# Antibody mutations at the interface with nitrogen regulatory protein P-II

The target is nitrogen regulatory protein P-II from Mycobacterium tuberculosis.

Target sequence (residues unprefixed): MKLITAIVKPFTLDDVKTSLEDAGVLGMTVSEIQGYGRQKGHTEVYRGAEYSVDFVPKVRIEVVVDDSIVDKVVDSIVRAARTGKIGDGKVWVSPVDTIVRVRTGERGHDAL

Starting Fv (heavy chain H:, light chain L:, each numbered sequentially): VH: QITLKESGPTLVKPTQTLTLTCTFSGFVPGVTIPEASWIRQPPGKALEWLASINWNNNKFYNPSLKSRLTVTKDTSKNQVVLTMTNMDPVDTATYYCARAYFFMIIYWGQGTLVTVSS VL: DIQMTQSPSSLSTSVGDRVTITCRASQDIDDKLAWYQQKPGKAPKLLIYDADVLKSGVASRFSGSGSGTDFTFTISSLQPEDVATYFCQQYYDLPITFGQGTKLEIK

Computed backbone of the complex, before any changes:
């Protein structure tokens, strides 16, 4: 089992969600976050003032998938979230040693 | 699917205050209303940006109208509210709410026509 | 304020034709320009943002190009469902400003 974590631009979330559903993803969690990276130092011009925005809104998407579909799911997220501009985000994969469905106690693949 | 719907009066009298409410539905869990903008279009004229409110509750107003505008949000109701004081017949327009990202408009509401006349 | 000058104001052409609409900014706006389609009685729909990025789910016959002050929107082969008003938006600086729109019709 692997955990796929994606940080993407907020307005790509609907496209990423659709792409994940088409790839057979059973469920996902979404968090609103603030990201810091190549967009740092962006200047917001406000009548009579300038200020920098160091952290910008992003969304974090987390899904647990079987090892057999990891590459497909990563590719689906990347295609759906790509704009080609600065701040598109990142996707990474982490191992998951144990997963349990809370309602039933099912473990491993059966918990998905 | 994210949807936005404007609500409020369709007819106001000169000098009255207009209050428009934008209700977000299909909103992604994670709590806060993202950036919202209000835009209007007078009949036969270009679109005019009125105000925006971001995720951090910072408010931005068109300087030509700033003294007349107030934008607020109520996260518990998934609503953004625009108030525009001292309405005049030249303010007759279709008023849109919109979801934005650093002022880029991503999704538009259906719009509501507001007529200002005696 | 940044003025957006859009041309032409209206255009009538045939199915299959290439359509070109331009927006000019009164000052450099980098790539902070979006293109919208609005069909009669409907909400505007985002087609292209950051001058040249096609929104997901938008047909590939639509494209955008340009940076700085001169921007172009293209429909490579006009389809009947493309009858609409098209307009640009700059979001480089406040106040946000829009082009006046181009009404596209089929002969």
């Amino acid at each position: 089992m692997k955990l796929i974590t994606a940080i993407v631009k907020p307005f790509t979330l609907d496209d990423v969600k659709t792409s994940l559903e088409d790839a057979g993803v059973l469920g996902m969690t979404v968090s609103e976050i603030q990201g810091y990276g190549r967009q740092k130092g962006h200047t917001e011009v406000y009548r009579g003032a300038e200020y920098s925005v160091d952290f910008v809104p992003k969304v974090r998407i987390e899904v647990v998938v079987d090892d057999s579909i990891v590459d497909k799911v990563v590719d689906s997220i990347v295609r759906a979230a790509r704009t080609g501009k600065i701040g598109d985000g990142k996707v990474w994969v982490s191992p998951v040693d144990t997963i349990v469905r809370v309602r039933t106690g099912e473990r491993g693949h059966d918990a998905l | 699917q994210i949807t936005l719907k404007e609500s409020g009066p369709t007819l106001v009298k000169p000098t009255q205050t207009l209050t428009l409410t934008c209700t977000f539905s299909g909103f992604v869990p994670g709590v806060t209303i993202p950036e919202a903008s209000w835009i209007r279009q007078p009949p036969g004229k270009a679109l005019e940006w009125l105000a925006s409110i971001n995720w951090n509750n910072n408010k931005f107003y068109n300087p030509s109208l700033k003294s007349r505008l107030t934008v607020t949000k109520d996260t518990s109701k998934n609503q953004v509210v625009l108030t525009m004081t001292n309405m005049d017949p030249v303010d007759t327009a279709t008023y849109y709410c919109a979801r934005a990202y650093f002022f880029m408009i991503i999704y538009w509401g259906q719009g509501t026509l507001v007529t200002v006349s005696s | 304020d940044i003025q957006m000058t859009q041309s032409p104001s209206s255009l009538s052409t045939s199915v299959g034709d290439r359509v070109t609409i331009t927006c000019r900014a009164s000052q450099d706006i980098d790539d902070k320009l979006a293109w919208y389609q609005q069909k009669p009685g409907k909400a505007p729909k985002l087609l292209i943002y950051d001058a040249d990025v096609l929104k997901s789910g938008v047909a590939s016959r639509f494209s955008g190009s340009g940076s700085g002050t001169d921007f172009t929107f293209t429909i490579s082969s006009l389809q009947p469902e493309d009858v609409a008003t098209y307009f640009c938006q700059q979001y480089y600086d406040l106040p946000i400003t829009f082009g006046q729109g181009t009404k596209l019709e089929i002969k």

All structures and outcomes here are computed predictions, not experimental measurements.

## CDR-H1 and the strand around E32

Trial 1 makes H:V28→F + H:T32→S + H:P34→Y + L:K32→R. Of the old residues, only H:T32 holds a steady contact, a hydrogen bond to E32. The design ranks slightly higher than the start, and all four mutations are carried forward. H:F28 lies against L13 and V30, H:Y34 against P10 and L:R32 against Y46, while H:S32 lacks the hydrogen bond. Added packing may outweigh that loss, though no mutation is isolated.

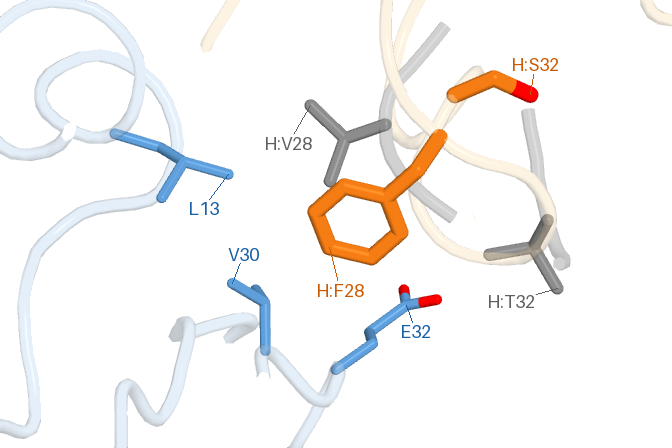
H:V28→F and H:T32→S near L13, V30 and E32, with old side chains gray, new ones orange and target residues blue. These views use one predicted model apiece and draw its polar contacts as dashes; the text goes by what most predictions agree on, which may be fewer bonds.

Trial 2 tries H:G30→F + H:N54→D, where the old residues graze E32 and Y51, respectively. The predicted effect is neutral, and neither is kept. H:F30 meets L13, V30, E32 and V59 and bonds to E32 through its backbone, while H:D54 finds no partner. The pose shifts and H:F28 leaves L13 and V30, so one ring may simply replace another on the same hydrophobic patch.

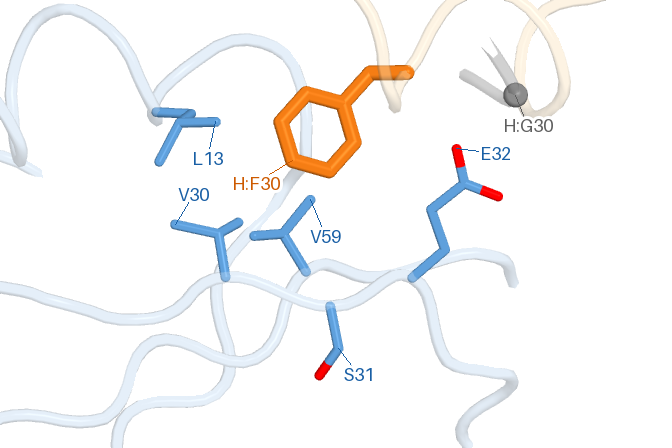
H:G30→F with L13, V30, E32 and V59, the old binder overlaid on the new pose.

Trial 3 combines H:F28→V + H:S32→T + H:I33→E + L:R32→K. Beforehand, H:F28 touches L13 and V30, L:R32 touches Y46, and the other two have no steady partner. The set is predicted to be tolerated, without gain, and is dropped. In a shifted pose, H:E33 hydrogen-bonds to Q34 but sits near the negative charge of E32, effects that may cancel. The three reverted residues make no lasting contact.

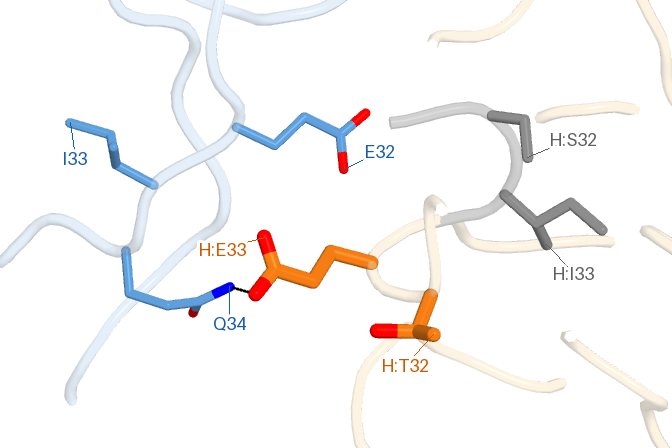
H:I33→E and H:S32→T with E32, I33 and Q34, the old binder overlaid on the new pose.

## Light-chain contacts and the CDR-H1 edge

Trial 4 makes only H:F28→V + L:R32→K, replacing the ring on L13 and V30 and the arginine on Y46. It ranks level with the best design so far, which stays. H:V28 loses contact and L:K32 only brushes T43 and E44, but H:F102 gains V45 and the H:F103 backbone bonds to Y46. The two larger side chains appear dispensable here, perhaps because CDR-H3 compensates.

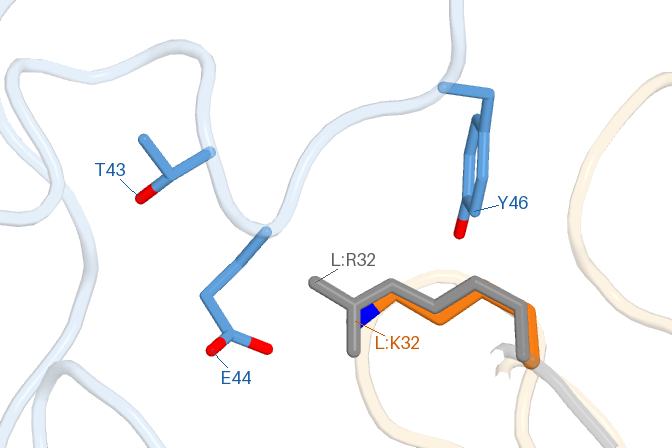
L:R32→K with T43, E44 and Y46.

In trial 5, L:K55→Y replaces a lysine that forms a salt bridge with D15. The ranking hardly moves, and the lysine stays. The tyrosine only skims F11, while the pose shifts and the backbones of H:G30 and E32 form a hydrogen bond. The salt bridge may be worth little, or the rearrangement may offset its loss.

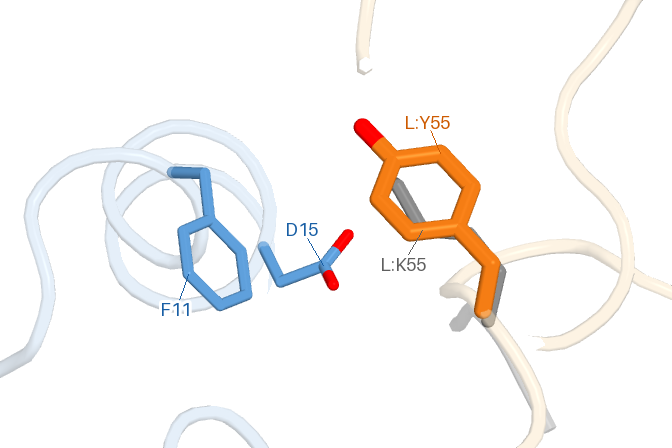
L:K55→Y with F11 and D15.

Trial 6 applies H:V31→T + L:R32→K to residues resting on E32 and Y46, respectively. The predicted effect is neutral, and the pair is set aside. Neither new residue holds a contact, but in a shifted pose H:P29 reaches V30 and E32, and H:Y34 bonds to E32. CDR-H1 seems to have several comparable ways of meeting this strand.

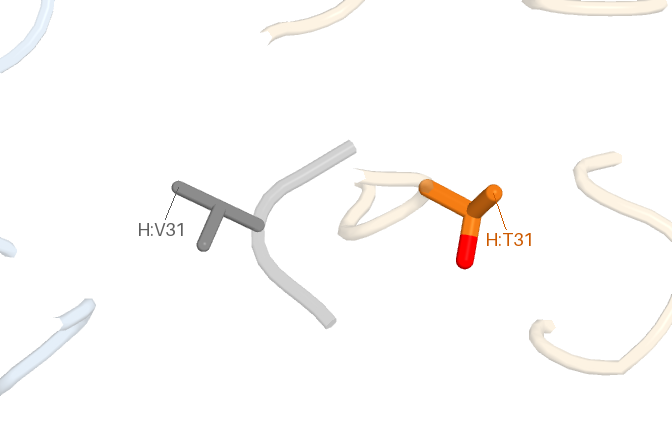
H:V31→T, with the old binder overlaid on the new pose.

Trial 7 makes H:N54→V + L:D50→E + L:Y91→T + L:Y92→D. H:N54 grazes Y51, L:D50 lies against K85 with a backbone hydrogen bond, L:Y91 touches Y46, and L:Y92 both touches and bonds to R47. The design ranks lower and is discarded. As the pose moves, H:V54 reaches Y46 and L:E50 preserves the K85 contacts, but L:T91 and L:D92 only brush R47. Removing aromatic surface beside Y46 and R47 is a plausible cost, although these mutations cannot be separated.

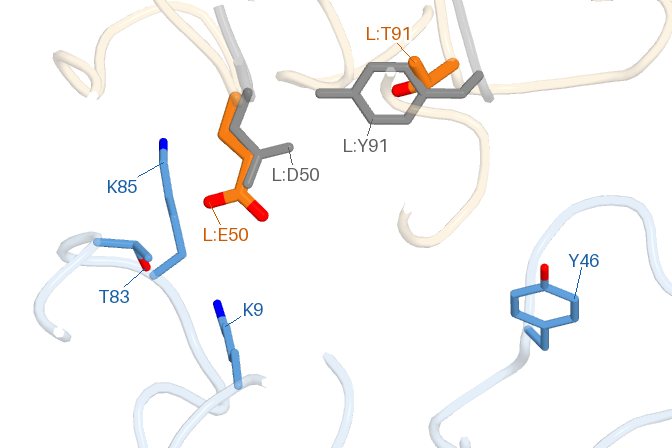
L:D50→E and L:Y91→T with K9, Y46, T83 and K85.

## The surfaces around P57, F11 and Y46

Trial 8 tests H:I33→L + L:L94→Y. H:I33 has no steady partner, and L:L94 makes marginal contact with R47 and A49. The predicted effect is slightly positive, so both join the best design so far. H:L33 settles against E32 and P57, and L:Y94 against G48. Leucine's different branching may improve its reach, and a glycine leaves room for a ring to approach the backbone. Either could explain the gain.

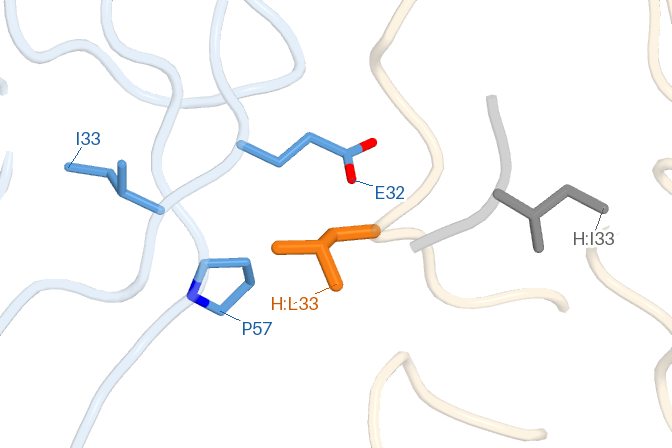
H:I33→L with E32, I33 and P57, the old binder overlaid on the new pose.

Trial 9 introduces H:F28→E + L:Y49→L. H:F28 currently touches L13, and the framework residue L:Y49 spans F11 and T83. The predicted effect is negative, and both old residues stay. The pose shifts, H:E28 merely grazes P10, and L:L49 keeps F11 but loses T83. A charge is probably a poor match for L13, and the shorter leucine may cover too little surface.

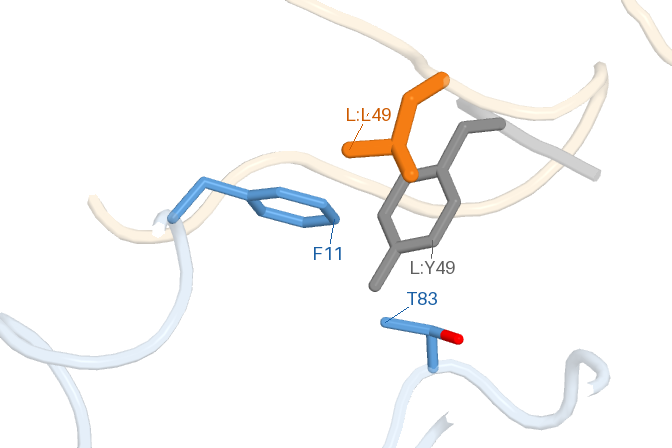
L:Y49→L with F11 and T83.

Trial 10 makes H:N54→D + H:K59→V at CDR-H2 positions that lack steady contacts. The pair is predicted to be advantageous and is carried forward. H:D54 touches and hydrogen-bonds to Y46, and the H:V59 backbone bonds to Y51. Elsewhere, H:F102 gains H42 and L:Y94 gains A49. A carboxylate is a good acceptor for a tyrosine hydroxyl, but the same aspartate finds no partner in trial 2, so any benefit probably depends on the surrounding residues and pose.

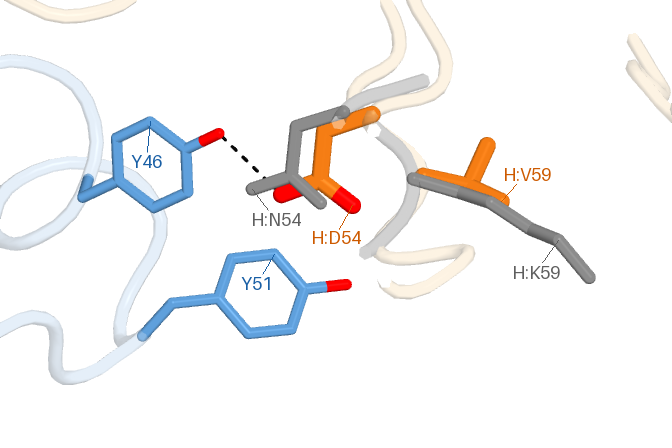
H:N54→D and H:K59→V with Y46 and Y51.

In trial 11, L:D93→S changes a CDR-L3 residue in faint contact with E44, V45 and G48. The result ranks slightly higher and becomes the best design so far. Serine itself only brushes V45, but L:Y92 now reaches G41 and L:I96 reaches V45. Removing a negative charge near E44 may let the loop settle more closely.

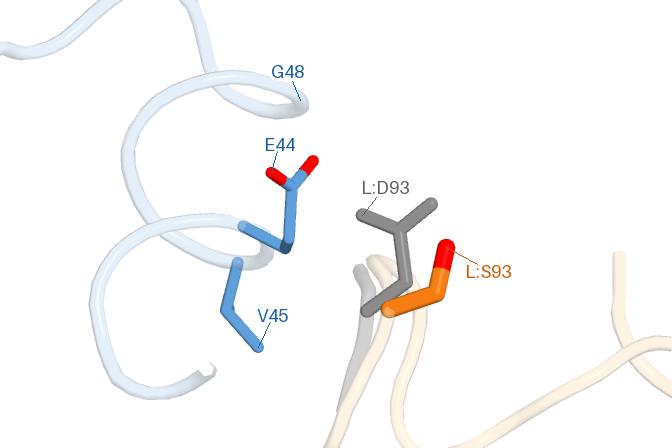
L:D93→S with E44, V45 and G48.

## CDR-H1 beside V30 and E32

Trial 12 tries H:V31→N, where valine is only just in contact with E32. The mutation is predicted to be tolerated but brings no gain and is not kept. Asparagine is equally marginal against E32, while H:Q1 and H:F28 pick up D14 and L:Y92 loses G41. This side chain seems to contribute little directly.

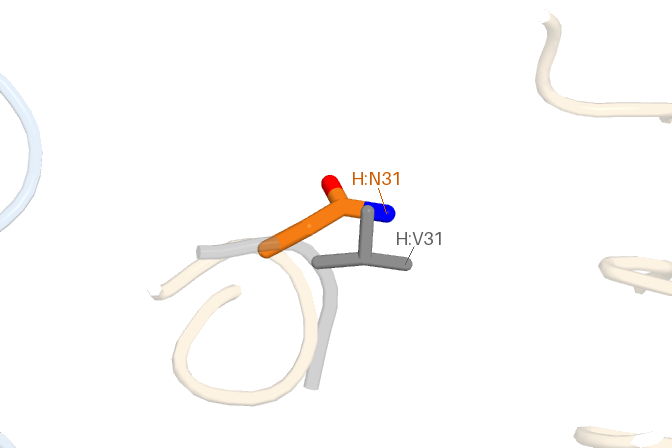
Close-up of H:V31→N.

Trial 13 makes H:P29→S, replacing a proline that rests on V30. The design ranks about the same, and proline stays. Serine has no steady partner, and the H:G30 bond to E32 disappears, but H:F28 takes up V30, which may compensate.

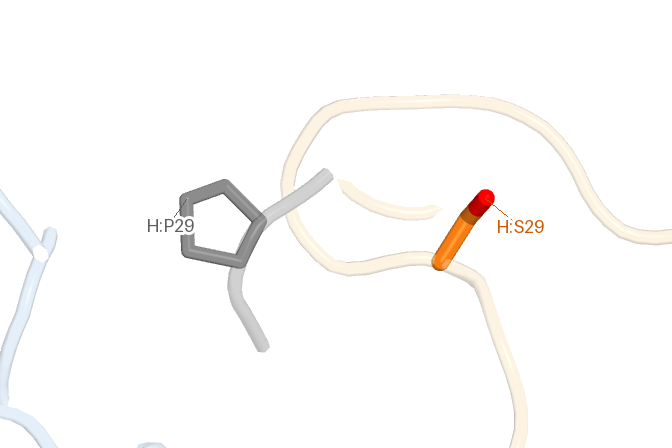
H:P29→S, with the old binder overlaid on the new pose.

Trial 14 pairs H:V31→L + H:L33→F. H:V31 skims E32, while H:L33 sits among P10, E32 and P57. The predicted effect is neutral, leaving the best design so far unchanged. H:L31 holds no contact, and H:F33 keeps leucine's partners and adds V59. However, H:Y34 loses its packing against F11 and H:F102 loses P57, so the larger ring may gain surface at its neighbours' expense.

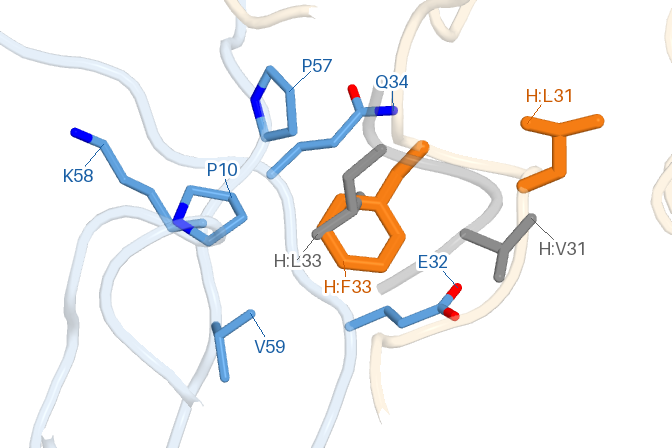
H:L33→F and H:V31→L with P10, E32, P57 and V59.

Trial 15 makes H:P29→Y + L:Y94→L. The proline touches V30, and the tyrosine covers V45, G48 and A49. This pair is predicted to be damaging and is dropped. H:Y29 lies against L13, V30 and E32 and bonds to the backbone of V30, S31 and E32, but H:G30 and H:S32 lose their bonds to E32, and L:L94 misses G48. The cost may lie in either loop, and a well-connected new residue does not ensure a higher rank.

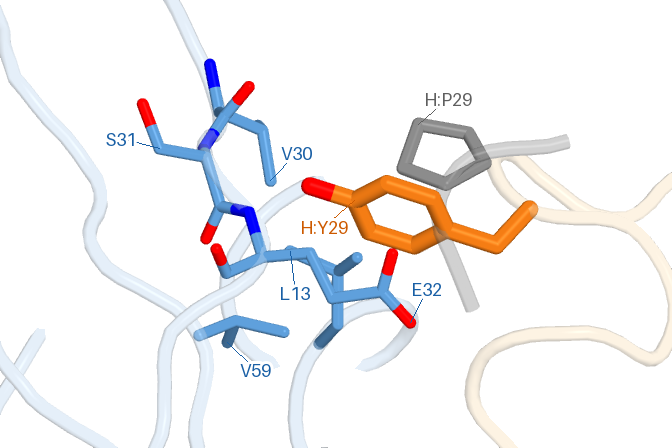
H:P29→Y with L13, V30, S31, E32 and V59.

## CDR-H3 between F11 and P57

Trial 16 combines H:S32→A + H:Y101→W + L:Y49→N + L:Y94→S. H:S32 bonds to E32, and H:Y101 contacts P10, F11 and P57 while bonding to the P57 backbone. L:Y49 spans F11 and T83, and L:Y94 covers V45, G48 and A49. The design ranks far lower and is discarded. In a shifted pose, H:W101 meets K9, P10, F11 and V56 but loses P57. H:A32 has no partner, L:N49 only grazes T83, and L:S94 bonds to Y46 instead. Disturbing several aromatic contacts together probably explains the size of the drop.

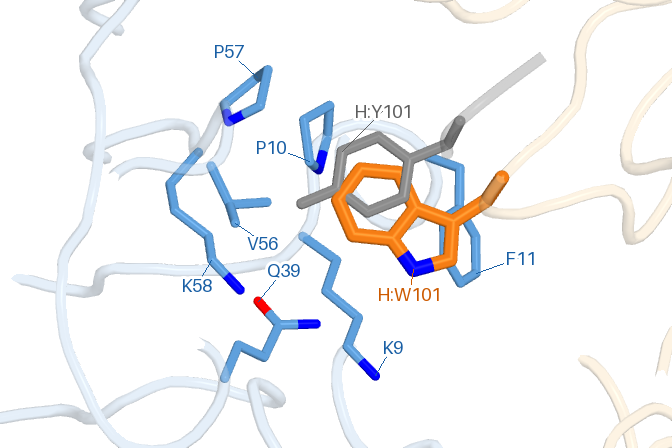
H:Y101→W with K9, P10, F11, V56 and P57.

Trial 17 tests H:S32→R + H:Y101→N, again replacing the serine bonded to E32 and the tyrosine among P10, F11 and P57. The pair is predicted to be tolerated, ranking about the same, and is not adopted. H:R32 only brushes E32, H:N101 retains just F11, and H:Y34 loses P10 and F11. New contacts appear at D14, K17 and E32, but they do not readily explain why the rank holds.

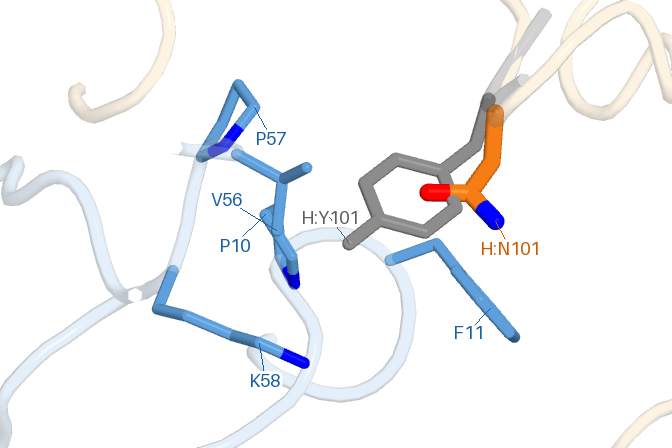
H:Y101→N with P10, F11, V56, P57 and K58.

Trial 18 makes H:Y101→V alone, at the same tyrosine that touches P10, F11 and P57 and bonds to the P57 backbone. The predicted effect is strongly negative, and tyrosine stays. No reliable bound structure emerges, so new contacts cannot be described. Since asparagine is tolerated alongside H:R32, loss of the ring is an incomplete explanation. Valine's branching next to the backbone, or its lack of a polar group, may suit this loop poorly.

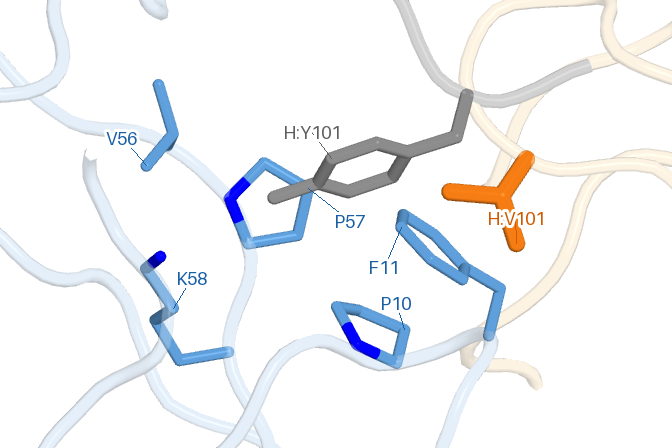
H:Y101→V with P10, F11, V56, P57 and K58.

## The whole interface

The overall best is the design from trial 11, carrying H:V28→F + H:T32→S + H:I33→L + H:P34→Y + H:N54→D + H:K59→V + L:K32→R + L:D93→S + L:L94→Y. It ranks far higher than the start, and its interface is predicted with moderate confidence.

Final sequence: VH: QITLKESGPTLVKPTQTLTLTCTFSGFFPGVSLYEASWIRQPPGKALEWLASIDWNNNVFYNPSLKSRLTVTKDTSKNQVVLTMTNMDPVDTATYYCARAYFFMIIYWGQGTLVTVSS VL: DIQMTQSPSSLSTSVGDRVTITCRASQDIDDRLAWYQQKPGKAPKLLIYDADVLKSGVASRFSGSGSGTDFTFTISSLQPEDVATYFCQQYYSYPITFGQGTKLEIK

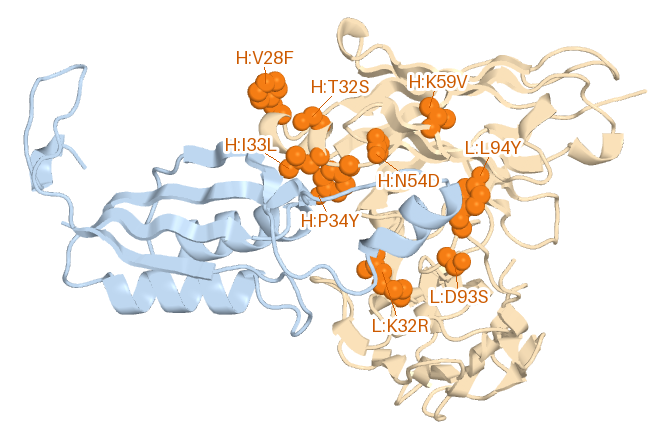
The final complex, with the target pale blue, the binder pale orange and side chains that differ from the start as orange spheres.

The predictions favor aromatic and hydrophobic cover over P10, F11 and P57, supplied by H:L33, H:Y34, H:W55, H:Y101, H:F102, H:M104, H:I106 and L:Y49. Along the stretch from G41 to Y51, they favor rings at H:F60, H:F102, H:F103, L:Y92 and L:Y94, a hydrogen-bond acceptor at H:D54 (gained together with H:V59), and a small neutral residue at L:S93. The acidic L:D31 and L:D52 pair with K85, although no trial tests them.

The modelled results argue most directly against valine in place of H:Y101 and, mildly, against aspartate in place of L:S93, near E44. Designs that shrink L:Y49, L:Y94, or L:Y91 and L:Y92 together also rank lower, always with other mutations present. The CDR-H1 segment from H:F28 to H:S32 accepts varied side chains, but extra contacts there tend to displace existing ones, so the predictions favor additions that leave the cover over F11, Y46 and P57 in place.